# Tuning a nanobody against the deamidase CheD

A glutamate projects from a helix of CheD, with a leucine one turn before it and a histidine one turn after. This patch of the probable chemoreceptor glutamine deamidase from Pseudomonadaceae, with the loops and strands around it, was the site for a designed nanobody. All structures and binding changes described here were computed, and none was measured.

Target: MKGETAGAIAATRYFDPDFQLPAVKVLPGEFYATAEDQVLVAVLGSCIAVCLFDAQRGIGGMNHFLLPDPGPGSGMASAATHHGVRIMEQLSEDLLRLGARRHQLEAKVFGAGNLPHELLRHDTTLRTVEFIHSYLDTEGITLLAEDVMGAEARKVYVFPSSGKVLVKKFKSLHNDTILQRELEYMLYLKRGEALGPYDLFEE

Starting nanobody: QVQLVETGGGLVQPGGSLRLSCTASGFTFSKASMTWYRQAPGKQRELVAVIFASTGSTNYTDSVRGRFTISRDNTKNMVYLQMNSLKPEDTAVYYCNVVSNNSWGQGTQVTVSS

Predicted complex (target, then binder):
């Protein structure tokens, strides 16, 4: 079913010479989980990254998302909330597949900048943060650290084996590529809201 | 059905303090994340502060961080904004709201005049 797919596994890889590690770039709408000694990298405008770690086992990962606009029936039962749950479950299921234990997972959360964007409702980032807090509380996942909201973009470097996260903030996004990637993701989310099973019938 | 009544605004000198109050009804208050916004003349409404229901955590726009404190009382269905070290640029109509609600109350005027 087109538009029903939550996140996609990050596929962009490179070697980071500053950290001397393999790196995986996690784009909007993507996630990645690993037990290897590597760094996960995301640039966050209005999007949010949730990092999950099993620190005892050195396993961790990160997603990169926003909630779509809510449809009828606001709250935890809405289509937007269901989408958020699937995004979180995709990351946690891959962590468990790698050997992490559900009760050992702990979280760090970054992003949700209050940056002007014509495609976002005034409360999209707030709703996404609210969703994450509720999800983590309901699932018993301890929130270890949070750096969200504000007027700045963030670049995050996540080290899954240690649970360490480095955050660099900057006042403006002069890089059109970052804005374009977030725009494409936001358009993808809006198409999913509007289309439903429509594409199944075009034959 | 969401009803929001803001009070506590007024005229104050720079460096002064005010405490705004918001009475909220028409929804389950204890499960709602609450916000304060402000709108200065000729400007768009902007987020000032949020208090999240699930964690109780708070966040602020950079220009008020360290000066303003959002808080809530779930037994009274009230949200507060303590505003300290007020500056002329804080002059605005202040509105509370619940996250995801698109309706606004009348707000309360805060004027910081030298």
């Amino acid at each position: 079913m087109k538009g029903e797919t939550a996140g996609a596994i990050a596929a962009t890889r490179y070697f980071d010479p500053d950290f001397q590690l393999p790196a995986v770039k996690v784009l909007p709408g993507e996630f990645y989980a690993t037990a290897e000694d590597q760094v996960l990298v995301a640039v966050l405008g209005s999007c949010i990254a949730v990092c999950l770690f099993d620190a005892q086992r050195g396993i961790g990962g990160m997603n990169h998302f926003l909630l779509p606009d809510p449809g009828p029936g606001s709250g935890m039962a809405s289509a937007a909330t269901h989408h958020g749950v699937r995004i979180m479950e995709q990351l946690s299921e891959d962590l468990l597949r790698l050997g992490a234990r559900r009760h050992q997972l702990e979280a760090k959360v970054f992003g949700a900048g209050n940056l002007p964007h014509e495609l976002l409702r005034h409360d999209t980032t707030l709703r996404t943060v609210e969703f994450i807090h509720s999800y983590l509380d309901t699932e018993g996942i301890t929130l270890l650290a949070e750096d969200v909201m504000g007027a700045e973009a963030r670049k995050v470097y996540v080290f899954p084996s240690s649970g360490k996260v480095l955050v660099k903030k900057f006042k403006s996004l002069h890089n059109d590529t970052i804005l374009q990637r977030e725009l494409e993701y936001m358009l993808y989310l809006k198409r999913g809201e509007a289309l439903g099973p429509y594409d199944l019938f075009e034959e | 059905q969401v009803q929001l009544v803001e009070t506590g605004g007024g005229l104050v000198q720079p460096g002064g303090s005010l405490r705004l109050s918001c009475t909220a009804s028409g929804f389950t208050f204890s499960k709602a994340s609450m916000t304060w916004y402000r709108q200065a003349p000729g400007k768009q409404r902007e987020l000032v502060a949020v208090i999240f229901a699930s964690t109780g955590s708070t966040n602020y726009t950079d220009s008020v961080r360290g000066r303003f404190t959002i808080s809530r009382d779930n037994t009274k269905n009230m949200v507060y904004l303590q505003m300290n070290s007020l500056k002329p640029e804080d002059t605005a109509v202040y509105y509370c709201n619940v996250v995801s609600n698109n309706s606004w109350g009348q707000g309360t005027q805060v004027t910081v005049s030298s």

Numbering runs sequentially along each chain rather than by an antibody scheme. In the starting model, the nanobody's CDR1 and CDR2 met the target helix around L126, E130 and H133, while CDR3 reached target D123 and R127. Each round mutated the best design so far and was compared with it.

## Round 1: A to S at position 32 and N to D at position 102

Together, these mutations were predicted to strengthen binding, and both were kept. In CDR3, N102 had only grazed target R121 and H122, whereas D102 formed a salt bridge with R121, although it also lay near the like-charged target D123. In CDR1, A32 had brushed target E130, and S32 made no steady contact. The salt bridge was a plausible source of the gain, but neither mutation was tested alone.

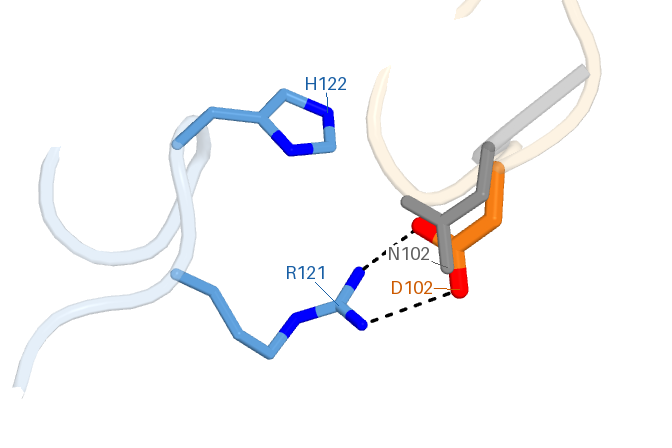
N to D at position 102 beside target R121 and H122, with the old side chain gray, the new one orange and target residues blue. Dashes in these pictures mark polar contacts in a single prediction; some don't hold up in repeat predictions, and the text doesn't count them.

## Round 2: F to T at position 52 and N to M at position 59

This CDR2 pair scored far below the best design so far and was dropped. F52 had rested against target L126, V129, E130 and H133, and N59 against target M149. The variant could not be placed reliably on the target. Threonine may have been too small to replace the ring, though the two mutations could not be judged separately.

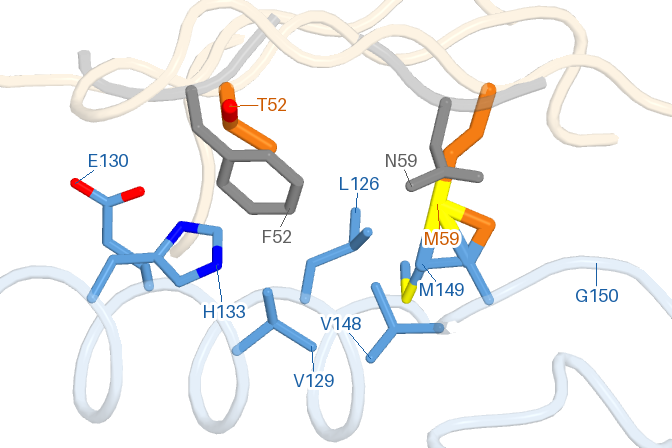
F to T at position 52 and N to M at position 59, with target L126, V129, E130, H133 and M149.

## Round 3: D to W at position 102

Predicted binding was reduced, so D102 stayed. Tryptophan gave up the salt bridge and leaned on target P70 and R121. The bulky ring apparently made a poor substitute beside this charged loop.

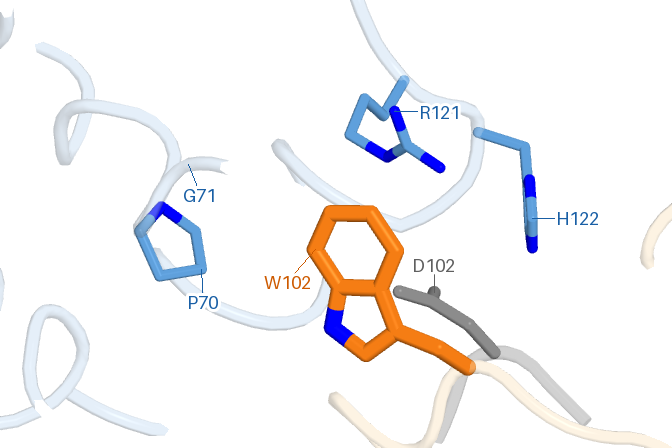
D to W at position 102, with target P70, G71, R121 and H122.

## Round 4: S to N at position 33

This CDR1 mutation was predicted to weaken binding greatly and was discarded. S33 had hydrogen-bonded to target E130, which the longer asparagine scarcely reached. Nanobody S57 gained a hydrogen bond to target E146, but the links from CDR3 to target D123 and R121 disappeared, suggesting that the whole interface had shifted.

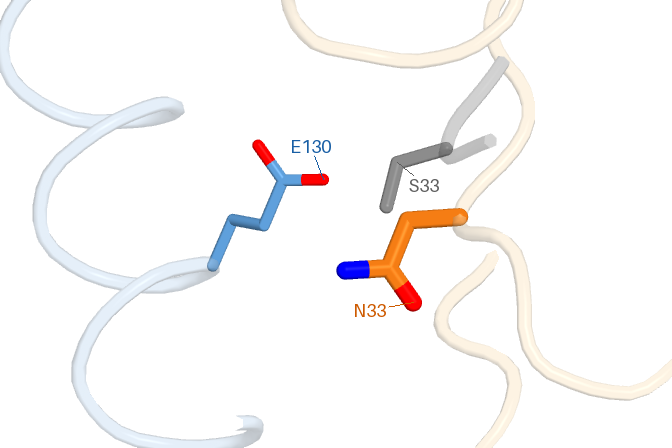
S to N at position 33, with target E130.

## Round 5: N to F at position 59

Predicted binding was essentially unchanged, and N59 remained. Phenylalanine kept the contact with target M149 and extended it to G150, but the extra surface brought no evident benefit.

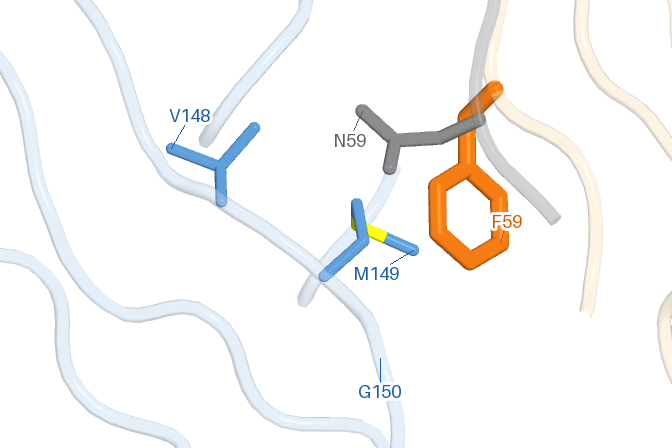
N to F at position 59, with target V148, M149 and G150.

## Round 6: N to D at position 59

Aspartate scored below asparagine and was not kept. It still touched target M149 and added a hydrogen bond to the backbone of G150, while nanobody F52 also reached M149. These gains did not explain the decline; stripping water from a charged group may have cost more than they returned.

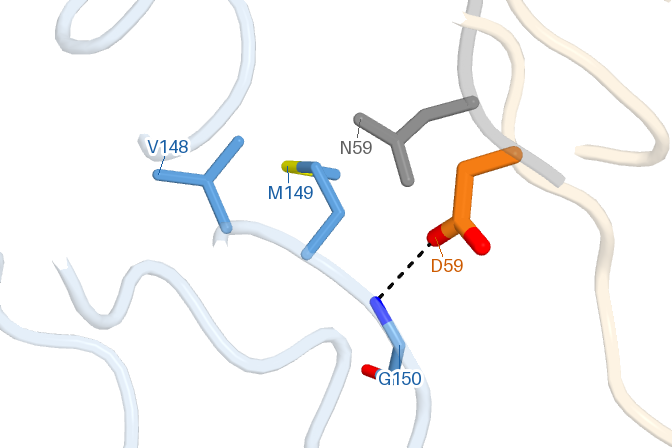
N to D at position 59, with target V148, M149 and G150.

## Round 7: F to W at position 52

Tryptophan was predicted to boost binding and joined the best design so far. It preserved the phenylalanine's contacts with target L126, V129, E130 and H133 and also reached M149. The larger ring probably covered this partly hydrophobic surface more fully, spanning the helix and the neighboring loop.

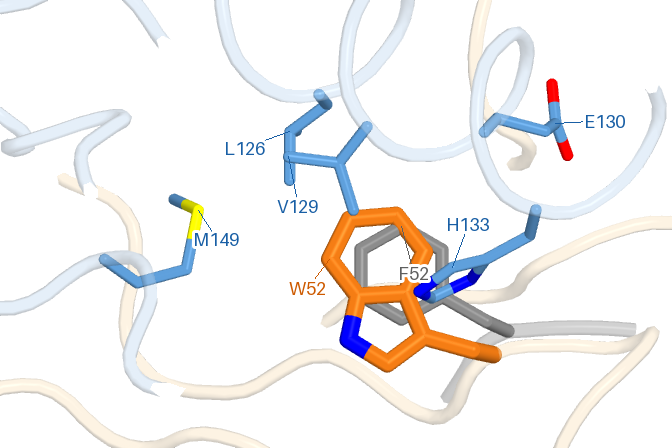
F to W at position 52, with target L126, V129, E130, H133 and M149.

## Round 8: S to R at position 33 and S to W at position 54

Predicted binding fell sharply, and both serines were retained. S33 had hydrogen-bonded to target E130, and S54 in CDR2 had lain against target H133. No dependable binding arrangement emerged for the variant. Crowding against the helix was a likely cause, but this round could not assign it to either large side chain.

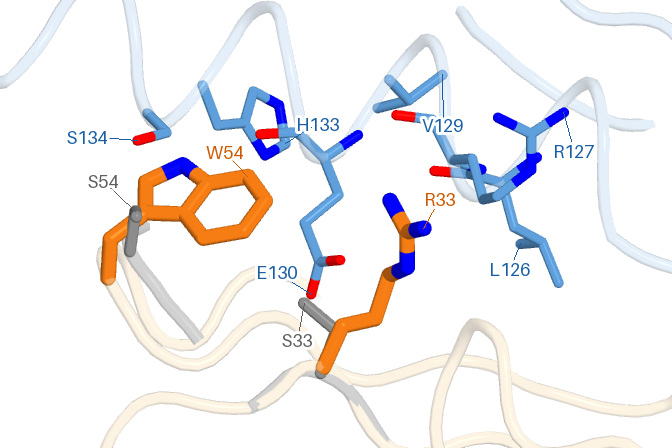
S to R at position 33 and S to W at position 54, laid onto the earlier design's pose near target E130 and H133.

## Round 9: S to G at position 100

This CDR3 mutation was predicted to diminish binding and was set aside. Glycine kept the backbone hydrogen bond to target D123 but lost the serine's contact with R127. Nanobody V50, W52 and N59 also lost contacts, so the small side chain may have helped seat the wider interface.

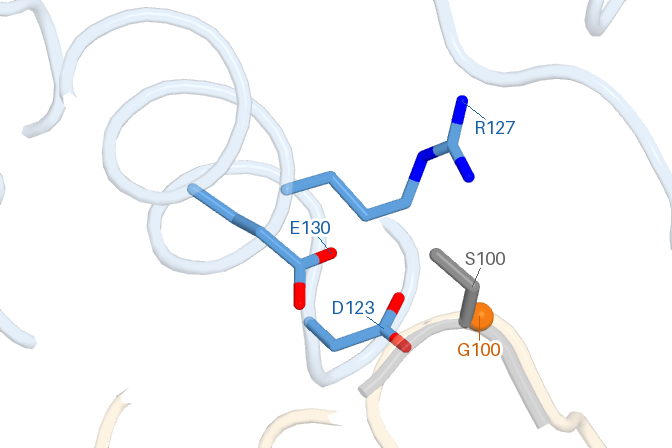
S to G at position 100, with target D123, R127 and E130.

## Round 10: S to G at position 54 and S to I at position 100

The double mutant scored far below the best design so far and went no further. G54 lost the contact with target H133 and only skimmed D137. I100 still touched target R127 but lacked the backbone hydrogen bond to D123. Either change could have been responsible, and a new hydrogen bond from nanobody T55 to H133 did not compensate.

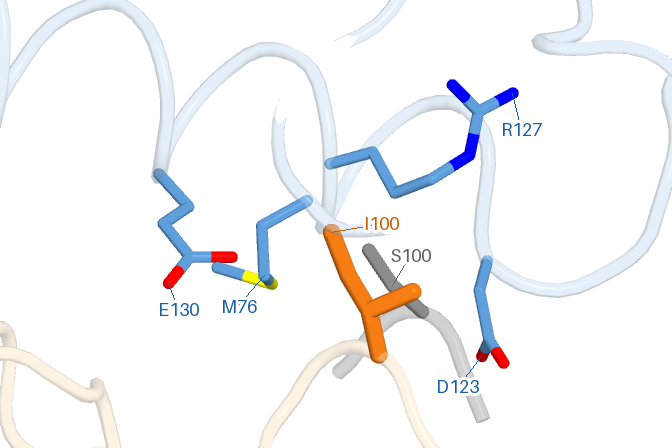
S to I at position 100, with target M76, D123, R127 and E130.

## Round 11: S to M at position 33

Methionine was predicted to weaken binding severely, so S33 stayed. It pressed against target L126 and E130 but made neither of the serine's hydrogen bonds to E130, and nanobody W52 lost touch with L126. As with asparagine, a longer side chain seemed to disrupt a close polar fit.

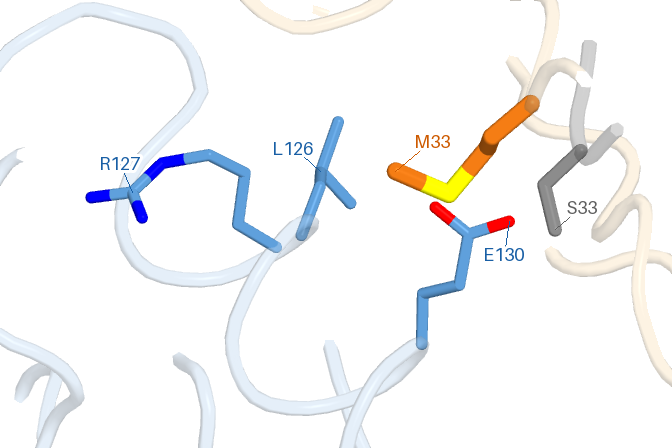
S to M at position 33, with target L126, R127 and E130.

## Round 12: D to P at position 102

Predicted binding was greatly reduced, and the proline was rejected. It lay against target D123 and offered no salt bridge to R121. Contacts also rearranged as far away as CDR2, suggesting that its rigid backbone had altered how the nanobody sat.

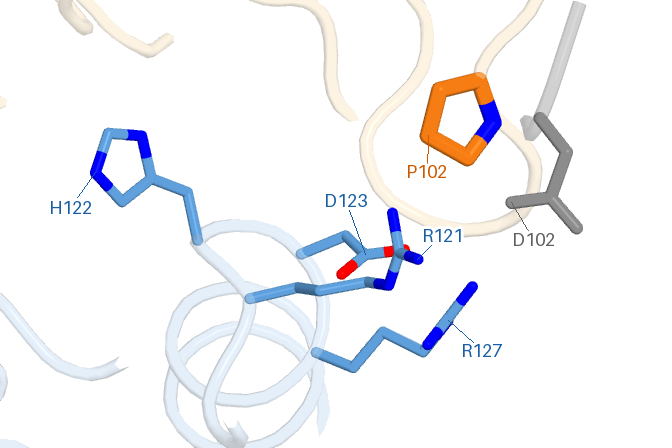
D to P at position 102, with target R121, H122, D123 and R127.

## Round 13: N to E at position 101

This CDR3 variant scored below the best design so far and was dropped. Both side chains made only glancing contact with target H122 and D123, which left the result largely unexplained. Another negative charge near target D123 and nanobody D102 may have been unfavorable.

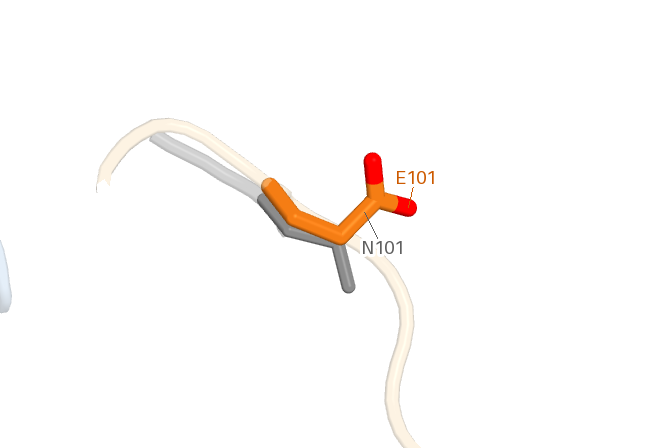
N to E at position 101, with no target residue close enough to be drawn.

## Round 14: S to T at position 54

Predicted binding was improved, and T54 was carried forward. Threonine kept the serine's contact with target H133 and added one with D137, a turn farther along the helix. Its extra methyl group probably filled a little space while preserving the hydroxyl.

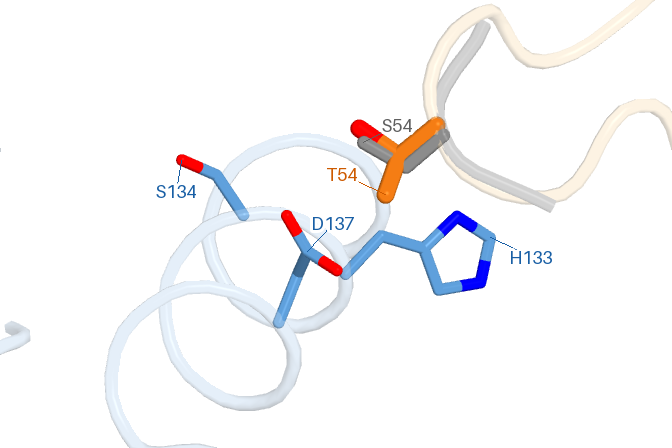
S to T at position 54, with target H133, S134 and D137.

## Round 15: S to R at position 33

Arginine alone was predicted to diminish binding drastically and was discarded. In place of the model with S33 hydrogen-bonded to target E130, no reliable complex was obtained. Although arginine complements glutamate in charge, there was probably no room for it. This mutation could by itself have accounted for round 8.

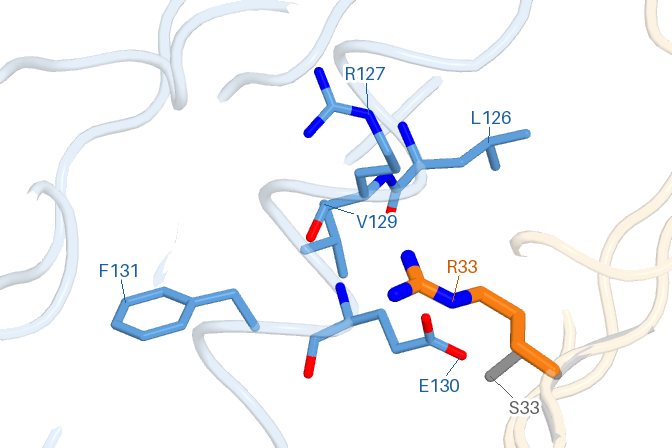
S to R at position 33, laid onto the earlier design's pose with target L126, R127, V129, E130 and F131.

## Round 16: D to M at position 102

Methionine scored about level with aspartate, so D102 remained. It lay along target R121 and H122, giving up the salt bridge but also removing the like charge near D123. These effects may have balanced, which implied that the salt bridge was replaceable.

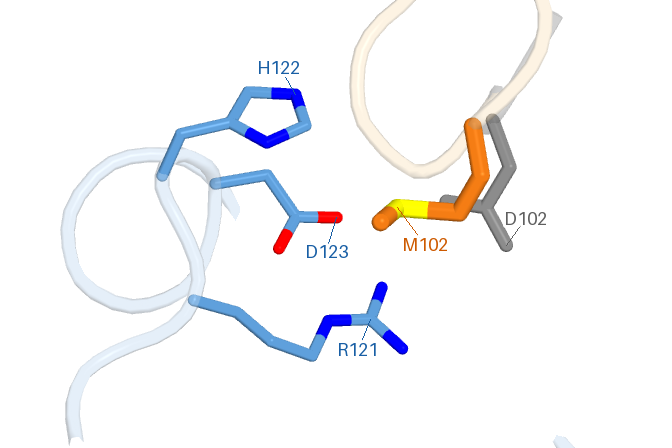
D to M at position 102, with target R121, H122 and D123.

## Round 17: T to P at position 54

Proline was predicted to weaken binding markedly and was not adopted. It touched target S134 instead of H133 and D137, while nanobody Y37, V50 and W52 lost contacts elsewhere. Its constrained backbone may have reshaped CDR2.

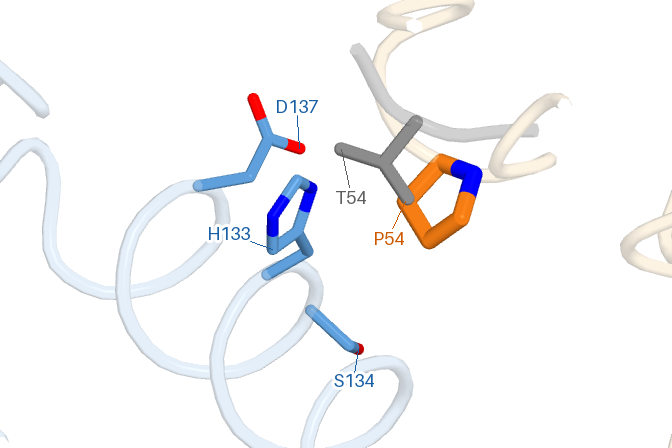
T to P at position 54, with target H133, S134 and D137.

## The resulting design

The best design overall came from round 14 and carried S32, W52, T54 and D102. Its predicted binding was far better than that of the starting nanobody, and its interface was modelled with confidence.

Final nanobody: QVQLVETGGGLVQPGGSLRLSCTASGFTFSKSSMTWYRQAPGKQRELVAVIWATTGSTNYTDSVRGRFTISRDNTKNMVYLQMNSLKPEDTAVYYCNVVSNDSWGQGTQVTVSS

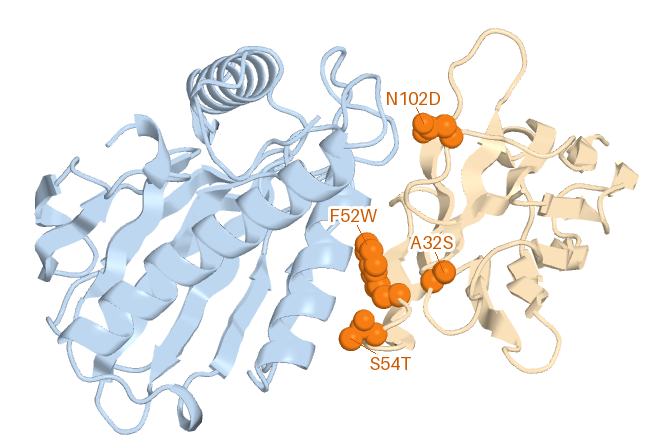
The final complex, with the target pale blue, the nanobody pale orange and side chains that differ from the start as orange spheres.

## What this target asks of a binder

The predictions favored a close fit along the target helix. Nanobody position 33 needed the small serine that hydrogen-bonded to target E130. Position 52 did best with a large aromatic ring reaching from target L126 and H133 to M149, and position 54 with threonine against H133 and D137. Nanobody L47, V50 and V99 supplied further hydrophobic contact with L126, though they were never varied.

Serine was preferred at position 100, meeting target D123 and R127. There was more latitude at position 102, where aspartate or methionine suited target R121, and at position 59, where asparagine or phenylalanine suited target M149.

The predictions argued against larger side chains at 33, proline at 54 or 102, glycine at 100, tryptophan at 102, and negative charge at 59 or 101.